Interviewer: The target is a DUF5666 domain-containing protein from an Acidobacteriota bacterium, possibly just one domain of it: MLLPAVAAAHGGMREIRGTIQKVDTDSVIVKRVDGNIEAVQLTPSTTYKVGNAAGSRRDLRAGSRVVVHFGRDGKALEIHLPPRK

The starting antibody Fv, with heavy (HC) and light (LC) chains each numbered sequentially, is: VH: QVQLQQSGAELVRPGTSVKVSCKASGYTFTDYYMQWIKQRPGQGLEWIGVISPDDGDTDYNANFKGKATLTADKSSSIVYMQLSSLTSDDSAVYFCARAEDWFDTIFDYWGQGTTLTVSS VL: DVVMTQTPLSLPVSLGDQASISCSSSQSSFDSDLSIILHWYLQKPGQSPKLLIYKGSNRASGVPDRFSGSGSGTYFTLKISRVEAEDLGVYFCSQAYSTKRTFGGGTKLEIK

Designer: All structures and changes in binding here are computed, not measured.

Interviewer: What happens with phenylalanine in place of both HC Trp102 and LC Ser98?

Designer: Predicted binding is greatly reduced, and the variant cannot be placed reliably. Trp102 normally rests against target Gly51, Pro82 and Pro83, while Ser98 hydrogen-bonds to target Glu15, Arg17 and His69. Shrinking the ring or losing the hydroxyl could be responsible.

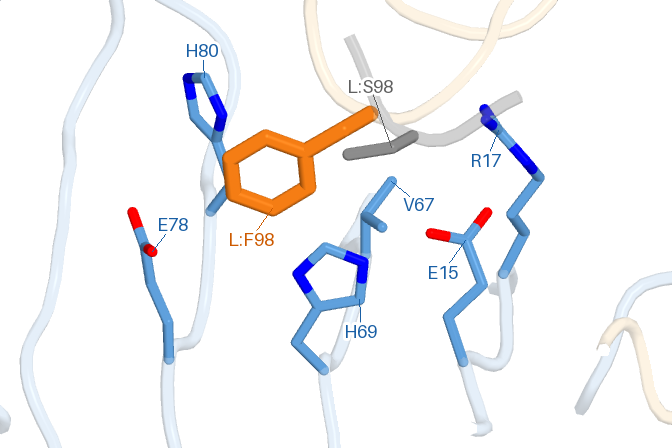
Phenylalanine in place of LC Ser98 near target Glu15, Arg17 and His69, with the old side chain gray, the new orange and the target blue. These views use one predicted model apiece and draw its polar contacts as dashes; the discussion ignores those that don't recur across predictions.

Interviewer: And glutamine in place of HC Tyr32, with tyrosine in place of HC Phe103?

Designer: This is predicted to bind far worse, with no dependable structure. Tyr32 only grazes target Lys85, but Phe103 nestles against target Val67, His80, Leu81 and Pro82. That largely nonpolar patch may not welcome a hydroxyl.

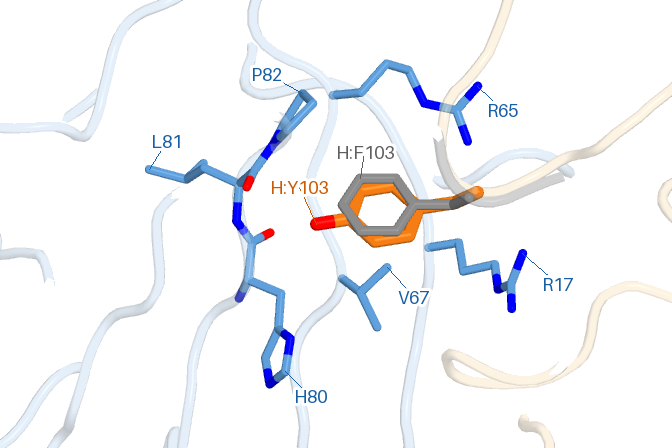
Tyrosine in place of HC Phe103, with target Val67, His80, Leu81 and Pro82.

Interviewer: What about glutamine in place of HC Asp104 and phenylalanine in place of LC Ile36?

Designer: Predicted binding is much reduced. In the parent sequence, Asp104 brushes target Arg17 and Ile36 meets target Val33. The variant's position is too uncertain to say whether lost charge or added bulk matters.

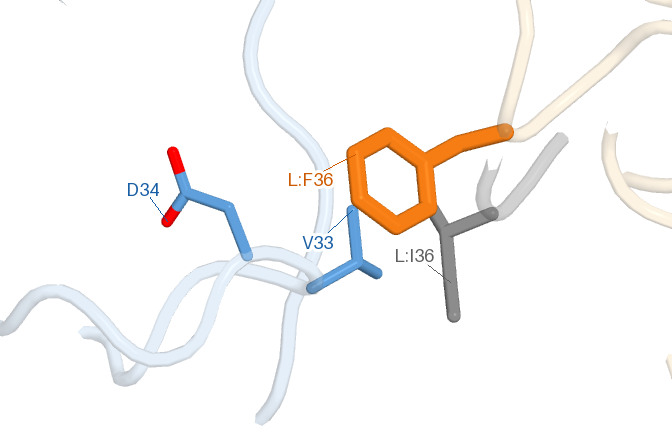
Phenylalanine in place of LC Ile36, beside target Val33 and Asp34.

Interviewer: Threonine in place of HC Asp57, and glutamate in place of LC Ser32?

Designer: This variant is predicted to bind better and becomes the parent sequence. Thr57 keeps aspartate's contact with target Pro83 but gives up those with Gly51 and Asn52. Position 32 moves from skimming target Asp34 to skimming Glu15, Ile16 and Arg17. Attraction to that arginine may help, though these light contacts hardly explain the gain.

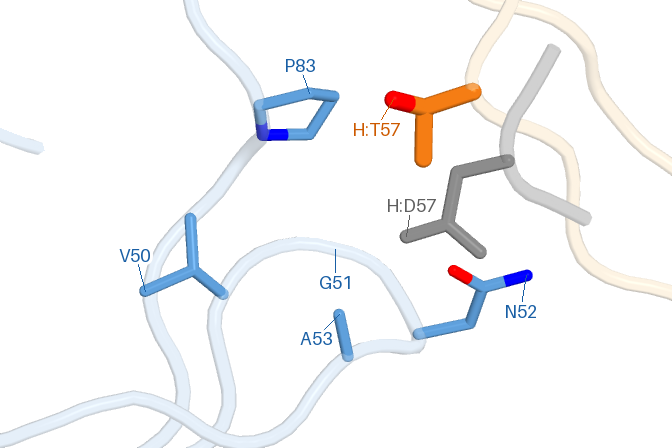
Threonine in place of HC Asp57, near target Gly51, Asn52 and Pro83.

Interviewer: How about leucine in place of HC Tyr33 and asparagine in place of HC Asp55?

Designer: Predicted binding falls sharply. Asn55 gains a hydrogen bond to the backbone of target Arg84, but Leu33 loses tyrosine's contacts with target Pro83 and Lys85, and HC Ser52 also leaves Pro83. A broad aromatic face probably covers that proline better.

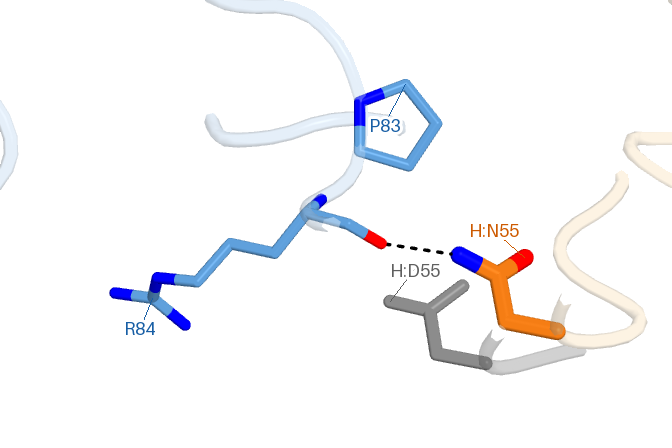
Asparagine in place of HC Asp55, beside target Pro83 and Arg84.

Interviewer: Suppose asparagine goes in place of both HC Asp101 and LC Tyr97?

Designer: The variant is predicted to bind much worse, and its placement is unreliable. Neutral asparagine cannot reproduce Asp101's salt bridge to target Arg65, and it offers less surface than the tyrosine lying against target Glu15. Either loss may matter.

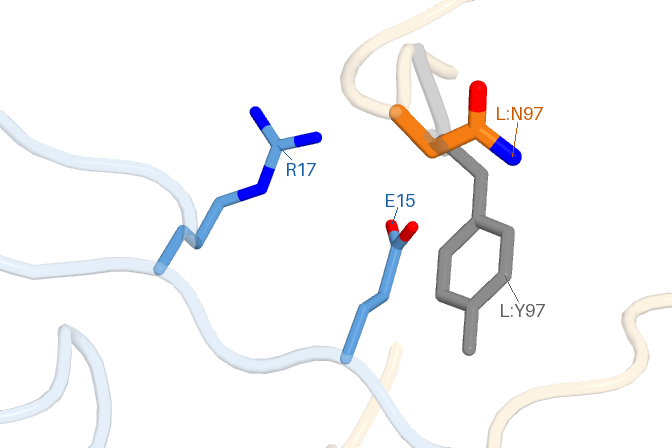
Asparagine in place of LC Tyr97, near target Glu15 and Arg17.

Interviewer: What do proline in place of LC Phe30 and arginine in place of LC Ile36 do?

Designer: Predicted binding is improved, so both join the parent sequence. Neither residue at 30 touches the target consistently. Arg36 retains contact with target Val33 and reaches Asp34, which also gains a hydrogen bond from the LC Asp33 backbone. A long, positive side chain plausibly suits this nonpolar and acidic pair, while proline may stiffen the loop.

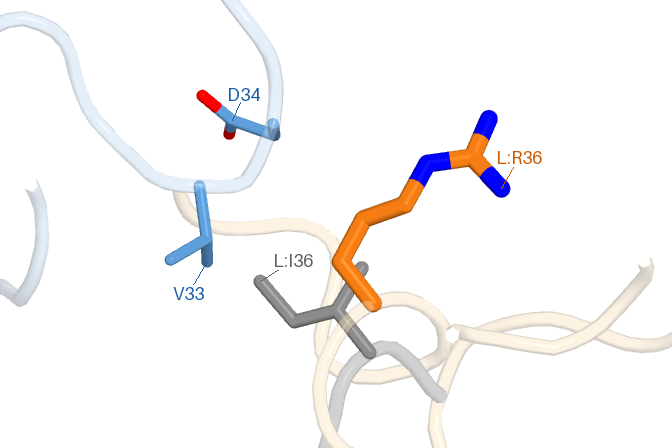
Arginine in place of LC Ile36, with target Val33 and Asp34.

Interviewer: In this parent sequence, what about phenylalanine in place of HC Trp102 and LC Ser98?

Designer: Again the pair is predicted to bind far worse, with no trustworthy arrangement. It replaces the large ring against target Pro82 and Pro83 and the serine now hydrogen-bonded to target Glu15. The intervening mutations do not rescue it.

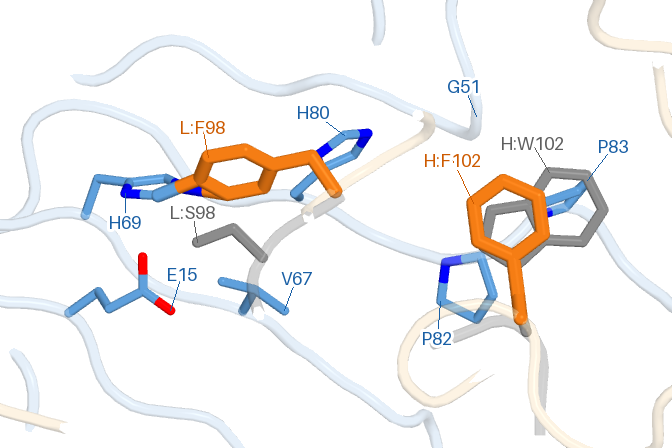
Phenylalanine in place of HC Trp102 and LC Ser98, with target Glu15, His69, Pro82 and Pro83.

Interviewer: And phenylalanine in place of LC Tyr97, with glycine in place of LC Ser98?

Designer: Predicted binding is reduced. The ring at 97 leaves target Glu15, keeping Arg17 and reaching Val33, Arg65 and Val67. Glycine loses serine's hydrogen bonding to Glu15, and LC Glu32 loses its bond to the Arg17 backbone. The new packing apparently cannot replace those polar anchors.

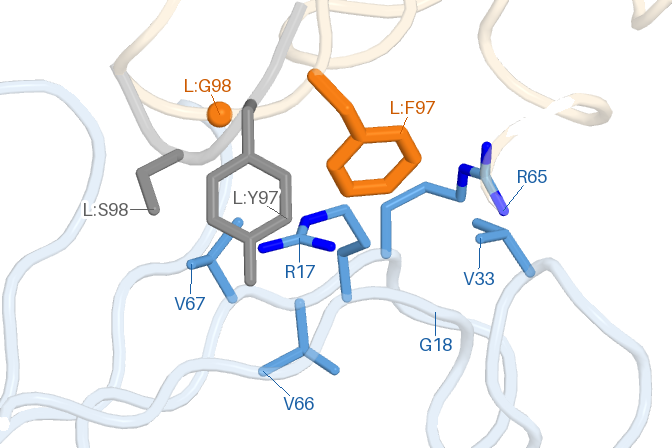
Phenylalanine in place of LC Tyr97 and glycine in place of LC Ser98 near target Arg17, Val33, Arg65 and Val67, with the old binder laid onto the new pose.

Interviewer: Alanine in place of HC Thr105, and aspartate in place of LC Ser98?

Designer: This one is predicted to bind better, and both mutations carry forward. Position 105 has no lasting target contact either way. Asp98 keeps the backbone hydrogen bond to target Glu15, adds contact with Val67, and hydrogen-bonds to His69 and His80. Histidines can donate hydrogen bonds to a carboxylate, which may outweigh repulsion from Glu15.

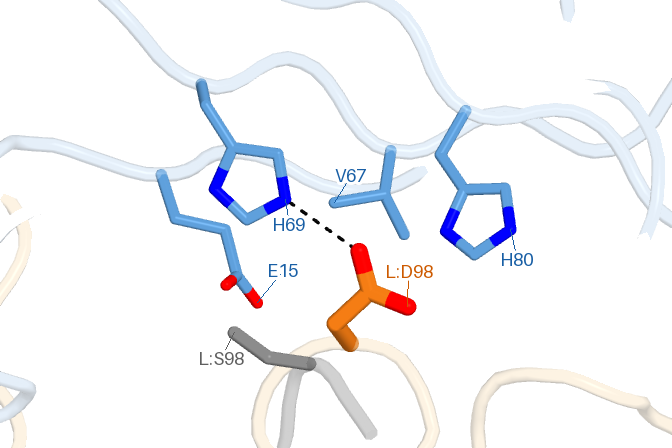
Aspartate in place of LC Ser98, among target Glu15, Val67, His69 and His80.

Interviewer: What comes of threonine in place of HC Asp31 and proline in place of HC Asp101?

Designer: Predicted binding is greatly reduced, leaving no credible complex. Asp31 bonds to target Lys85 through its backbone, which threonine could preserve. Proline, however, cannot make the salt bridge to target Arg65 and may distort CDR-H3, making it the likelier cause.

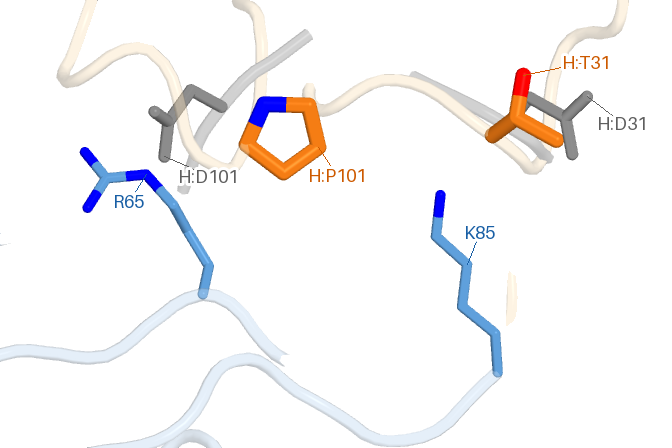
Threonine in place of HC Asp31 and proline in place of HC Asp101 near target Lys85 and Arg65, with the variant laid onto the earlier design's pose.

Interviewer: How do glutamate in place of LC Asp33 and leucine in place of LC Ile37 fare?

Designer: They are predicted to bind worse. Leu37 still meets target Arg17, but Glu33 loses the backbone hydrogen bond to target Asp34. LC Glu32 also loses the salt bridge it makes to Arg17 in the parent sequence, and LC Arg36 leaves target Val33. Even conservative mutations seem to unsettle CDR-L1.

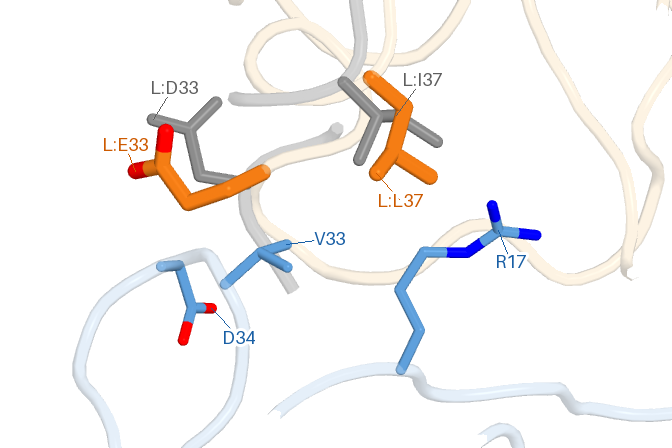
Glutamate in place of LC Asp33 and leucine in place of LC Ile37, near target Arg17, Val33 and Asp34.

Interviewer: And glutamate in place of HC Asp31, with histidine in place of HC Tyr33?

Designer: The variant is predicted to bind much worse. Glu31 preserves the backbone bond to target Lys85, but His33 no longer holds target Pro83 or Lys85. As with leucine, a smaller residue at 33 seems unable to do tyrosine's job.

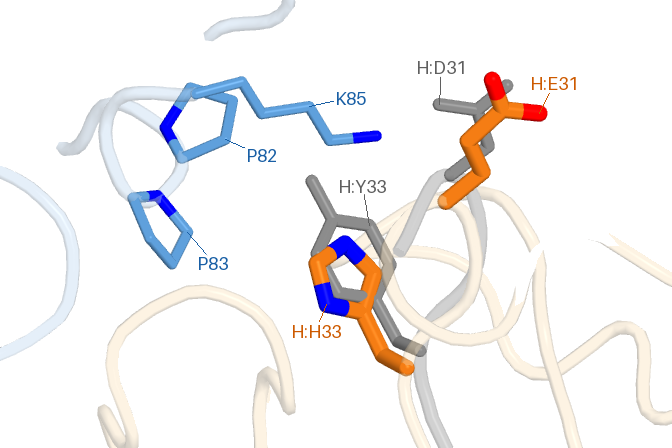
Glutamate in place of HC Asp31 and histidine in place of HC Tyr33, near target Pro82, Pro83 and Lys85.

Interviewer: What about valine in place of LC Pro30 and glutamine in place of LC Glu32?

Designer: Predicted binding is reduced. Position 30 stays clear of the target. Gln32 keeps contact with target Ile16 but loses Arg32 and the salt bridge to Arg17. Although Arg17 finds new backbone partners in the antibody, the result suggests that the negative charge is useful.

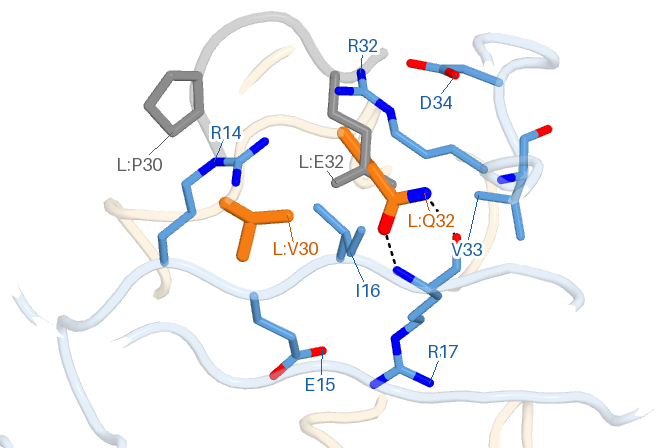
Valine in place of LC Pro30 and glutamine in place of LC Glu32, near target Ile16, Arg17 and Arg32.

Interviewer: Serine in place of HC Asp31, and glutamate in place of HC Asp55?

Designer: There is a large drop in predicted binding. Ser31 keeps its backbone bond to target Lys85, and Glu55 goes from a glancing contact to lying against target Arg84 and bonding backbone to backbone with Lys85. Meanwhile HC Ser52 leaves target Pro83, and LC Asp33 and Arg36 release target Asp34. These mixed changes do not clearly explain so large a drop.

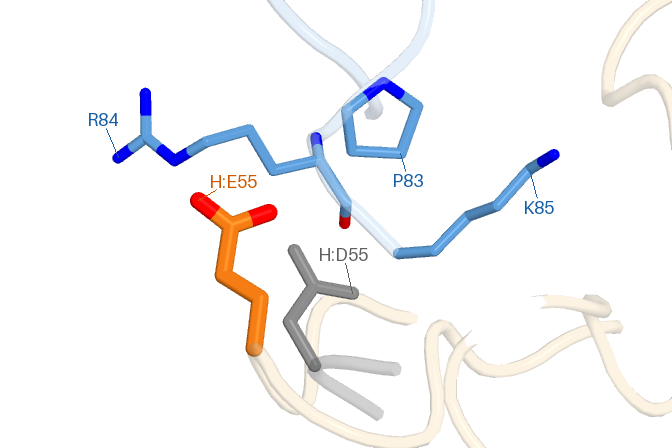
Glutamate in place of HC Asp55, with target Pro83, Arg84 and Lys85.

Interviewer: And serine in place of LC Glu32, with phenylalanine in place of LC Asp98?

Designer: This is predicted to bind far worse, and the antibody shifts on the target. Ser32 loses glutamate's contacts, including the salt bridge to target Arg17. Phe98 still touches target Val67, His69 and His80, but without aspartate's hydrogen bonds. Filling that space is apparently not enough, though both mutations may contribute.

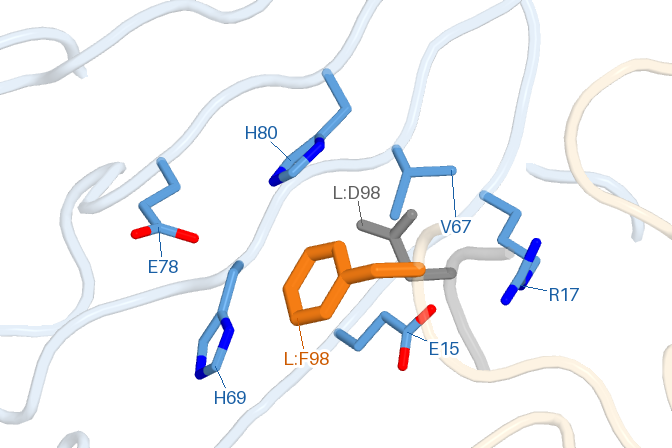
Phenylalanine in place of LC Asp98, among target Glu15, Val67, His69 and His80.

Interviewer: Which design comes out best overall?

Designer: The one carrying HC Thr57 and Ala105 with LC Pro30, Glu32, Arg36 and Asp98. It is predicted to bind far better than the start, with a confidently modelled interface: VH: QVQLQQSGAELVRPGTSVKVSCKASGYTFTDYYMQWIKQRPGQGLEWIGVISPDDGTTDYNANFKGKATLTADKSSSIVYMQLSSLTSDDSAVYFCARAEDWFDAIFDYWGQGTTLTVSS VL: DVVMTQTPLSLPVSLGDQASISCSSSQSSPDEDLSRILHWYLQKPGQSPKLLIYKGSNRASGVPDRFSGSGSGTYFTLKISRVEAEDLGVYFCSQAYDTKRTFGGGTKLEIK

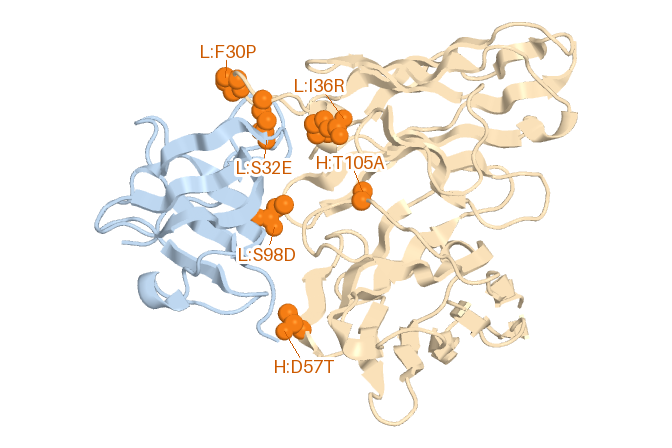
The final complex, with the target pale blue, the binder pale orange and side chains that differ from the start as orange spheres.

Interviewer: So what does this target want from a binder?

Designer: The mutations come in pairs, so individual roles are inferred. On the HC, the predictions favor large aromatics, Tyr33 and Trp102, against target Pro83, and Phe103 on the patch around target Val67, Leu81 and Pro82. They also favor acidic Asp101 opposite target Arg65.

On the LC, they favor Glu32 facing target Arg17, Arg36 across target Val33 and Asp34, Tyr97 against target Glu15, and Asp98 bonding to target His69 and His80. They weigh against shrinking the aromatics, neutralizing those acids, putting phenylalanine or glycine at LC 98, or disturbing how CDR-L1 meets target Arg17 and Asp34.